The target is a fluoroacetyl-CoA-specific thioesterase-like domain-containing protein from Pseudomonadota.

Target sequence: MNVLEKVAVGITGETVVTVTHDMTVQHFLATMPPVYATPVMILHMEEACTASIAGLLPEGYVSVGMEVNVRHLAATPVGRTVRVSSRVRQIDPKSVLFDVEAWDGSRKIGDGTHRRGVINVAAFEKRFGVN

Starting minibinder: MFFMSEEQFVKFLESIVEGKLGAKLSPFDVFFLAYENFGDPEIARKMKRRYEELLREKRRRKQ

The two are predicted to dock like this:
């Protein structure tokens, strides 16, 4: 069974957020400046990737993050609108490699790649004991 | 480098469940993210279970 049959190179995804204080490094560690946190940018990149292919997976299958290889290029303060985008670069038998970018207006604030694996939920629970 | 302490990771999960970060994770995403961050499948299972508990607690408060 080709679980990625409906996924094609070039499929895009997007998440648009306005940075709140809860999304800043300061929210997680009070001594840090109130700027958009790297793990939150990565979360938004994963959201864009996941949403772009979720409807294309067979019943009983989900995608999960396997690799994140990104740069965080600029600090972004609270109140800015960040556009996070993804594009399918490569399709392997059980994973999808995405290009990802994050932009604050015309300023690129992050880019890189993200790989999502596709797993069968029942088989995963049997193998890892997470019933 | 992208490493959170267990305390920071739980706060990250709480923030997601409360809708404060503008995105969602499945419990399976939580497992793999925790495994990448901590390198220990037992901690990853604990974090997934904690996330599932947080989701259930939020649903009860909404009812």
């Amino acid at each position: 069974m080709n679980v990625l049959e409906k996924v094609a190179v070039g499929i895009t995804g997007e998440t648009v957020v306005t940075v709140t204080h809860d999304m800043t490094v300061q929210h997680f560690l009070a001594t840090m400046p109130p700027v958009y946190a790297t793990p939150v940018m990565i979360l938004h990149m994963e959201e864009a990737c996941t949403a772009s292919i979720a409807g294309l997976l067979p019943e009983g299958y989900v995608s999960v993050g396997m690799e994140v290889n990104v740069r965080h290029l600029a600090a972004t303060p609270v109140g800015r609108t960040v556009r996070v985008s993804s594009r399918v670069r490569q399709i392997d038998p059980k994973s999808v490699l995405f290009d990802v970018e994050a932009w604050d207006g015309s300023r690129k604030i992050g880019d890189g790649t993200h790989r999502r694996g596709v797993i069968n939920v029942a088989a995963f629970e049997k193998r890892f004991g997470v019933n | 480098m992208f490493f959170m302490s267990e305390e920071q990771f739980v706060k990250f999960l709480e923030s997601i469940v409360e809708g404060k970060l503008g995105a969602k994770l499945s419990p399976f995403d939580v497992f793999f993210l925790a495994y990448e961050n901590f390198g220990d499948p037992e901690i990853a299972r604990k974090m997934k279970r904690r996330y599932e508990e947080l989701l259930r607690e939020k649903r009860r408060r909404k009812q």

All structures and binding effects described here come from computation, and none is an experimental measurement.

## Step 1: L21Y

Binder loop residue L21 lies against target D22, M23, V40 and L43, and its backbone hydrogen-bonds to H44. With L21Y, computed binding is essentially unchanged, and the starting design remains the running best. Tyrosine keeps these contacts and adds a hydrogen bond to the D22 backbone, suggesting that the site tolerates a larger, mostly nonpolar side chain.

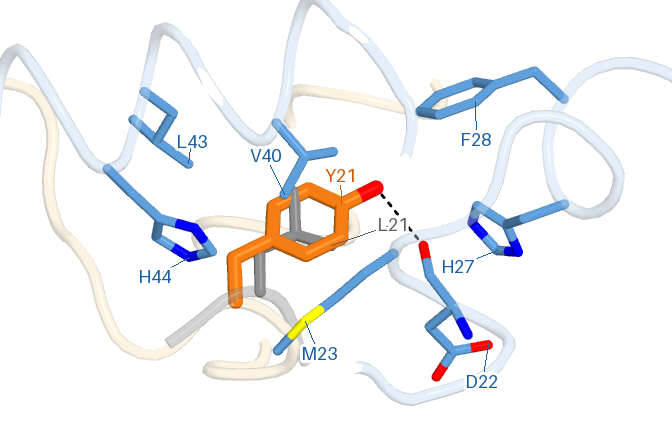
L21Y near target D22, M23, V40, L43 and H44, with the old side chain gray, the new one orange and target residues blue. Here and below, any dashes link polar atoms that lie close in one sampled model; the description keeps to bonds found in a majority of the models.

## Step 2: L25Y

L25, in the same binder loop, rests on target L43. L25Y is a poorer predicted binder and is dropped. Tyrosine still reaches L43, but binder F12 loses target P39, and binder D29 loses its hydrogen bond to the target G65 backbone. The larger ring may displace its neighbors.

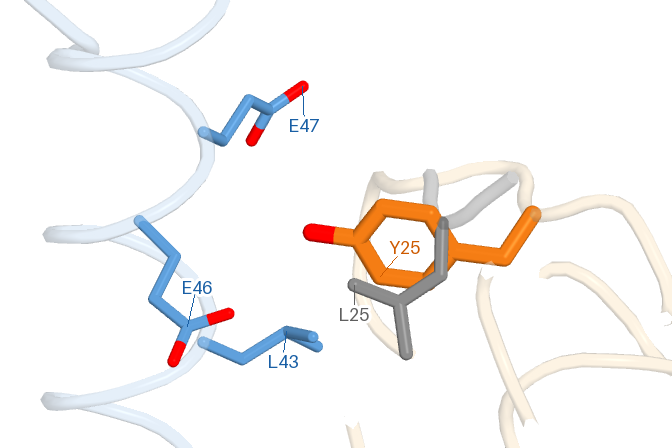
L25Y beside target L43, E46 and E47.

## Step 3: A23K

The methyl group of binder loop residue A23 sits against target L43 and E47. A23K is predicted to weaken binding sharply and is discarded. No reliable bound arrangement emerges, so its contacts cannot be assessed. Lysine could in principle pair with E47, but may be too large for the space.

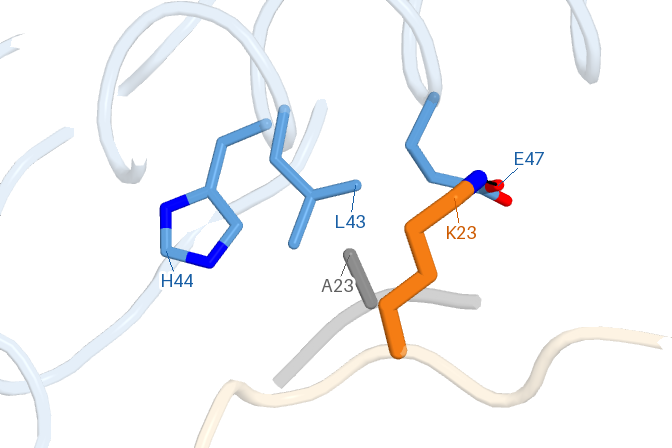
A23K with target L43, H44 and E47.

## Step 4: E36N

E36, in binder helix 2, only grazes target V68. Computed binding goes up with E36N, which becomes the running best. Asparagine lies lightly against target G65 and M66, while binder K11 gains target F28 and binder K48 gains target F124. Removing a negative charge near a strand that carries target E67 may help, although the contacts do not establish this.

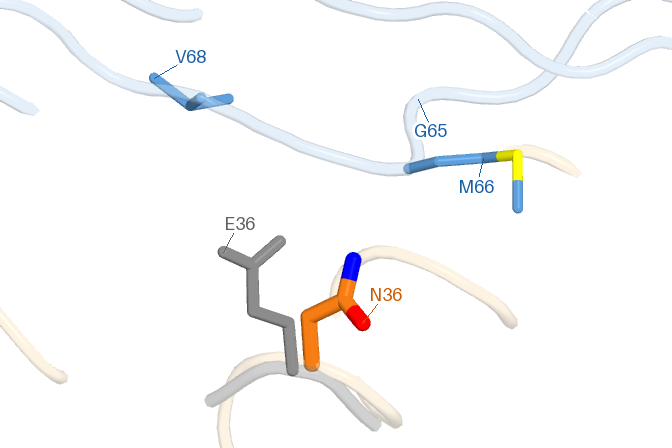
E36N near target G65, M66 and V68.

## Step 5: V30A

V30, also in binder helix 2, has no persistent target contact. V30A is superior by the score, making E36N/V30A the running best. Alanine does not engage the target either, but its neighbors rearrange: binder F28 gains target V64, binder F32 trades V64 for G65, and binder F31 leaves target F124 and F128. The smaller side chain may let the helix settle differently.

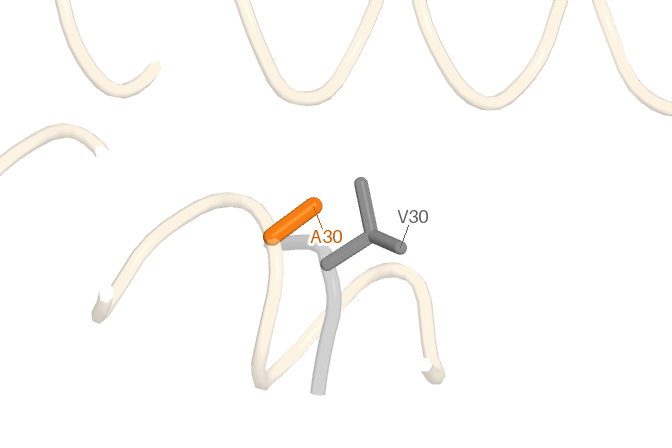
V30A, with no target residue near enough to show.

## Step 6: K62S

K62 lies near the end of binder helix 3, without a lasting target contact. K62S leaves predicted binding about level and is not adopted. Serine also stays clear of the target, consistent with a position outside the interface.

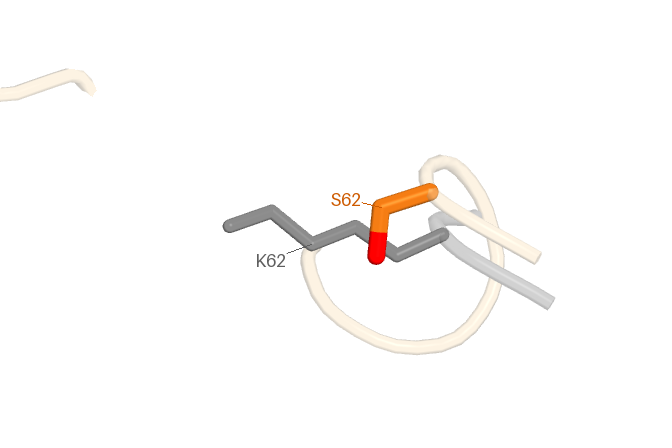
K62S, with no target residue in range.

## Step 7: F12M

From binder helix 1, F12 covers a hydrophobic patch formed by target F28, P39, V40 and L43. F12M is predicted to weaken binding, so phenylalanine stays. Methionine retains only target F28, and binder L25 loses L43. A flexible, narrow side chain probably cannot span the patch as the ring does.

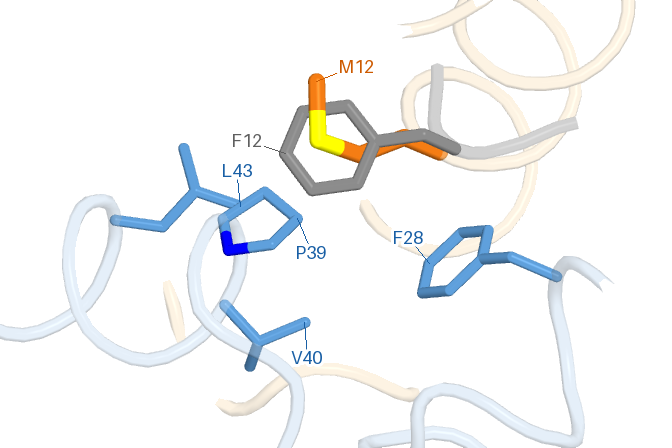
F12M against target F28, P39, V40 and L43.

## Step 8: D29E

D29, in binder helix 2, forms a salt bridge with target R116 and a hydrogen bond to the G65 backbone, despite the nearby negative charge of E46. D29E is inferior by the score and is set aside. Glutamate keeps the salt bridge but loses the hydrogen bond, which binder N36 now makes. Binder A23 also loses target E47, and binder L25 loses L43. The charge is the same, so the extra length is the likely problem.

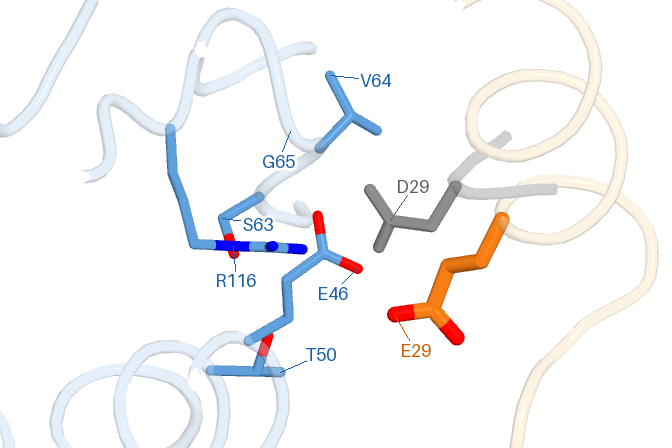
D29E among target E46, G65 and R116.

## Step 9: A23V

A23V places a branched side chain where binder A23 meets target L43 and E47. Computed binding goes down steeply, and alanine is retained. Valine touches the same residues, but binder K11, L21 and L25 lose target F28, D22 and L43, respectively. Even modest added bulk appears to push the loop out of place.

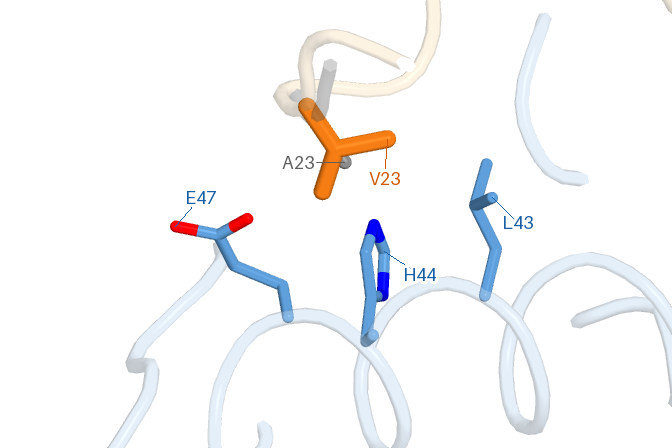
A23V next to target L43, H44 and E47.

## Step 10: K20E

Binder loop residue K20 lies alongside target D22. K20E is a much poorer predicted binder and is rejected. Glutamate still contacts D22, bringing like charges together, and binder L21 loses target F28. Electrostatic repulsion is the most likely cause.

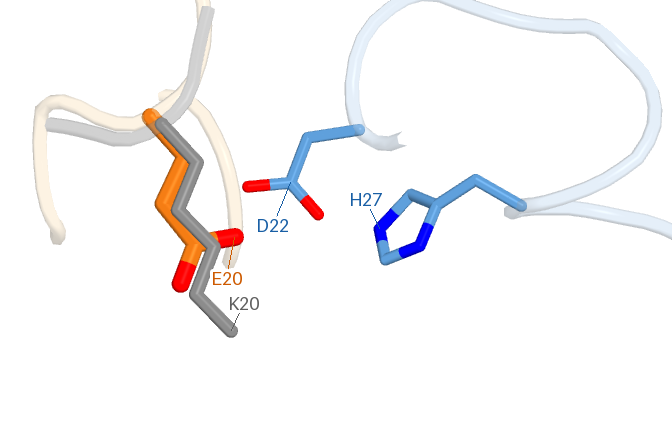
K20E near target D22 and H27.

## Step 11: A23H

A23H introduces a ring at binder A23, which contacts target L43 and E47. The variant is far inferior by the score and is not kept. Histidine hydrogen-bonds to target T15 and touches H44 and E47, but gives up L43. As with lysine and valine, the result suggests a size limit, which a new hydrogen bond does not overcome.

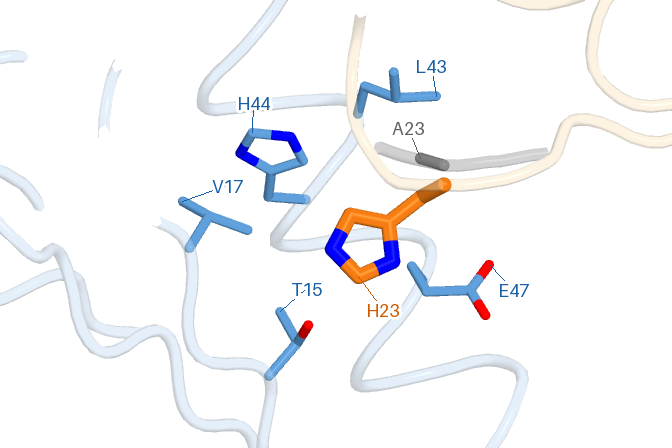
A23H with target T15, L43, H44 and E47.

## Step 12: S5N

S5, in the binder's N-terminal loop, makes no regular contact with the target. S5N is a better predicted binder, and E36N/V30A/S5N becomes the running best. Asparagine also remains off the target, and binder L21 loses target F28. The contacts do not explain the gain.

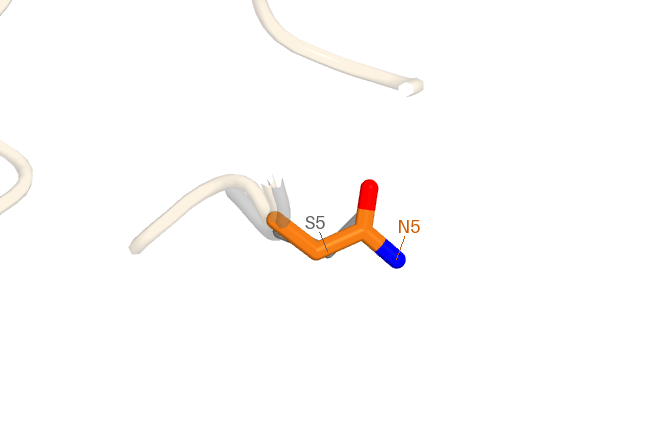
S5N, with no target residue close enough to appear.

## Step 13: D29S

D29S replaces the binder aspartate that bonds to target R116 and the G65 backbone near E46. Computed binding goes down markedly, so D29 stays. Serine makes neither bond and only brushes these residues and V64, while binder F32 loses target E67, V68 and H114. Any relief from repulsion by E46 seems outweighed. Together with D29E, this suggests that both charge and length matter.

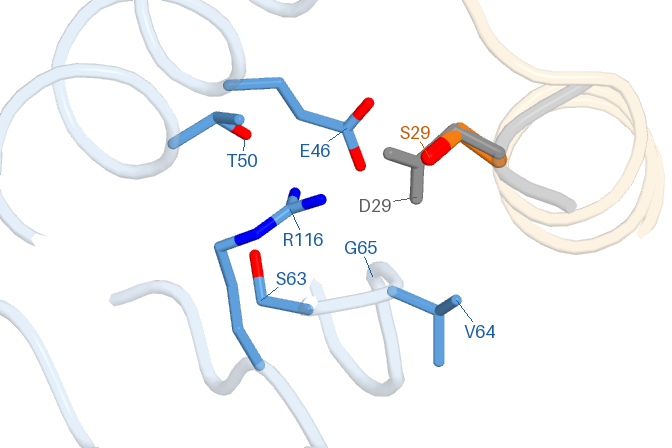
D29S near target E46, V64, G65 and R116.

## Step 14: Q8G

Q8, in binder helix 1, makes marginal contact with target F28 and L29. Q8G is predicted to weaken binding and is dropped. Glycine has no sustained target contact, and binder F2 and M4 both leave target P39, although binder L21 gains target F28 and V40. Glycine may loosen the helix and unsettle the N-terminal segment.

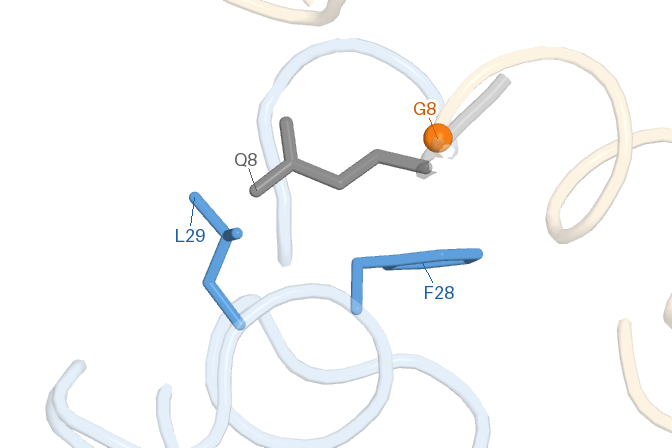
Q8G beside target F28 and L29.

## Step 15: L21K

In the running best, binder L21 contacts target D22, M23 and L43, with a backbone hydrogen bond to H44. L21K is a far poorer predicted binder and is discarded. Lysine keeps that bond and adds one to the D22 backbone, but the nonpolar contacts disappear and the binder shifts. Binder F2 and M4 lose target P39, and binder K11 loses its hydrogen bond to target H27. Since tyrosine is tolerated, hydrophobic coverage is probably what this site needs.

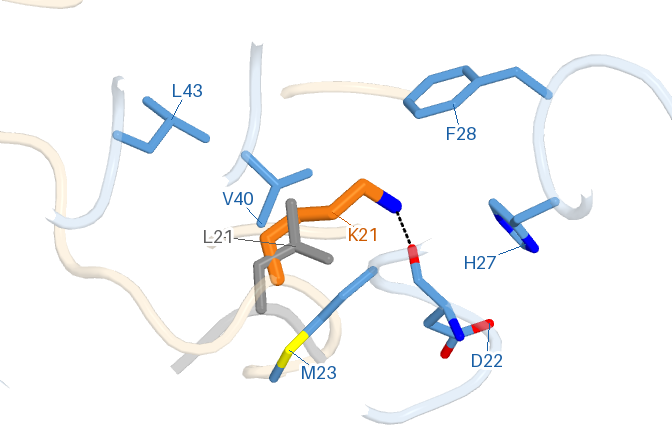
L21K among target D22, M23, V40 and L43.

## Step 16: K20R

K20R changes the binder lysine that lies against target D22. Computed binding holds roughly steady, and the running best stands. Arginine preserves the contact and the positive charge. Set against K20E, this suggests that charge matters more here than exact shape.

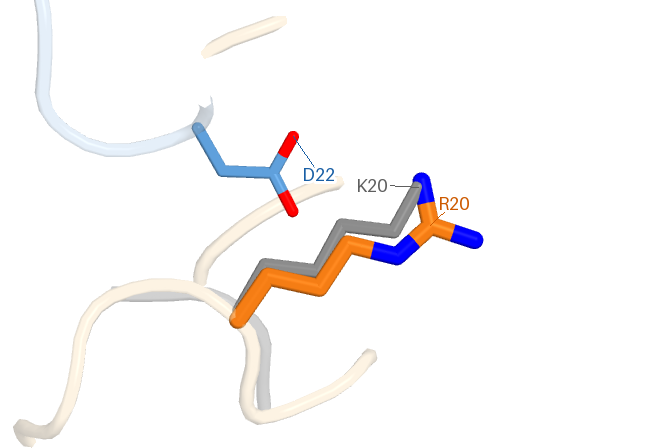
K20R next to target D22.

## Step 17: E52D

E52, in binder helix 3, skims target V130 and N131. E52D is about equal by the score and is not carried forward. The shorter aspartate no longer reliably reaches the target, which implies that this peripheral contact contributes little.

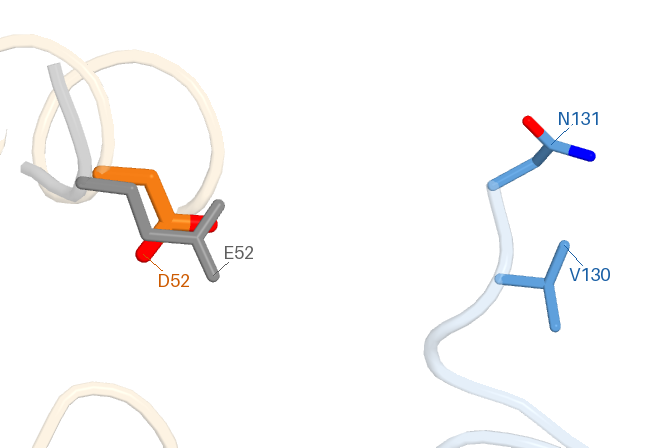
E52D near target V130 and N131.

## Step 18: F32W

F32, in binder helix 2, lies across target strand residues G65, M66, E67, V68 and H114. F32W is predicted to weaken binding substantially, so F32 is retained. Tryptophan contacts only V64 and G65. Its larger ring system probably cannot occupy the space that phenylalanine fills.

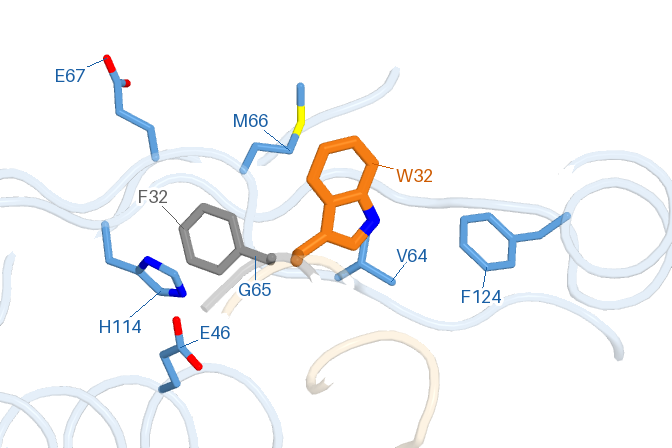
F32W with target V64, G65, M66, E67 and H114.

## Step 19: Q8Y

Q8Y puts an aromatic ring where binder Q8 lightly meets target F28 and L29. Computed binding goes down, and the mutation is not kept. Tyrosine engages these residues no more closely. As with glycine, binder F2 and M4 lose target P39, though here binder F3 takes their place and F2 moves to target T38. Glutamine may therefore help position the N-terminal segment indirectly.

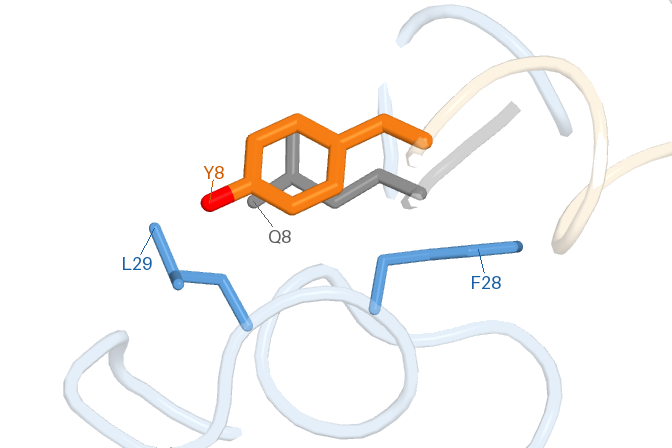
Q8Y beside target F28 and L29.

## Final design

The best design overall is S5N/V30A/E36N, a far better predicted binder than the start, with a confidently modelled interface.

Final sequence: MFFMNEEQFVKFLESIVEGKLGAKLSPFDAFFLAYNNFGDPEIARKMKRRYEELLREKRRRKQ

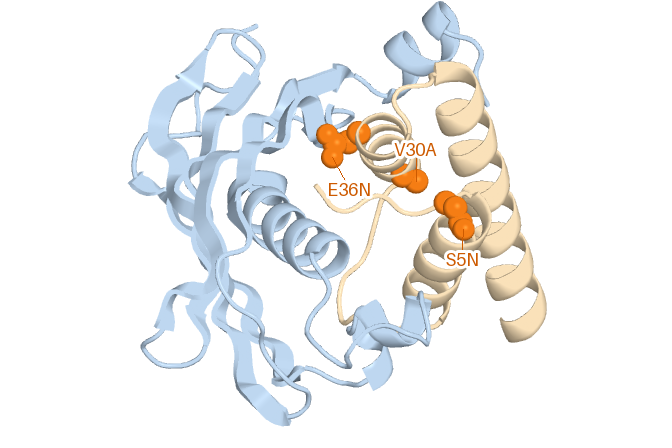
The final complex, with the target pale blue, the binder pale orange and the side chains that differ from the start as orange spheres.

## What the target wants from a binder

The predictions favor hydrophobic coverage of target M23, F28, P39, V40 and L43. On the binder, this means phenylalanine at position 12, leucine or tyrosine at 21 and leucine at 25, supported by F2, M4 and I16. Binder K11 and S15 hydrogen-bond to target H27, although neither is varied here. Position 20 favors lysine or arginine opposite target D22, and position 23 favors alanine against target L43 and E47.

At the target's strands, the predictions favor aspartate at binder position 29, which reaches both R116 and the G65 backbone, and phenylalanine at 32. Binder F28, also untested, covers target V64, I119, V121 and F124. The improvements come from N5, A30 and N36, which have little or no direct target contact, so positions around the interface are worth exploring.

The computed results argue against added bulk at binder positions 23, 25 and 32, a negative charge at 20, lysine at 21, methionine at 12, glutamate or serine at 29, and glycine or tyrosine at 8. A new hydrogen bond does not appear to compensate for lost hydrophobic fit.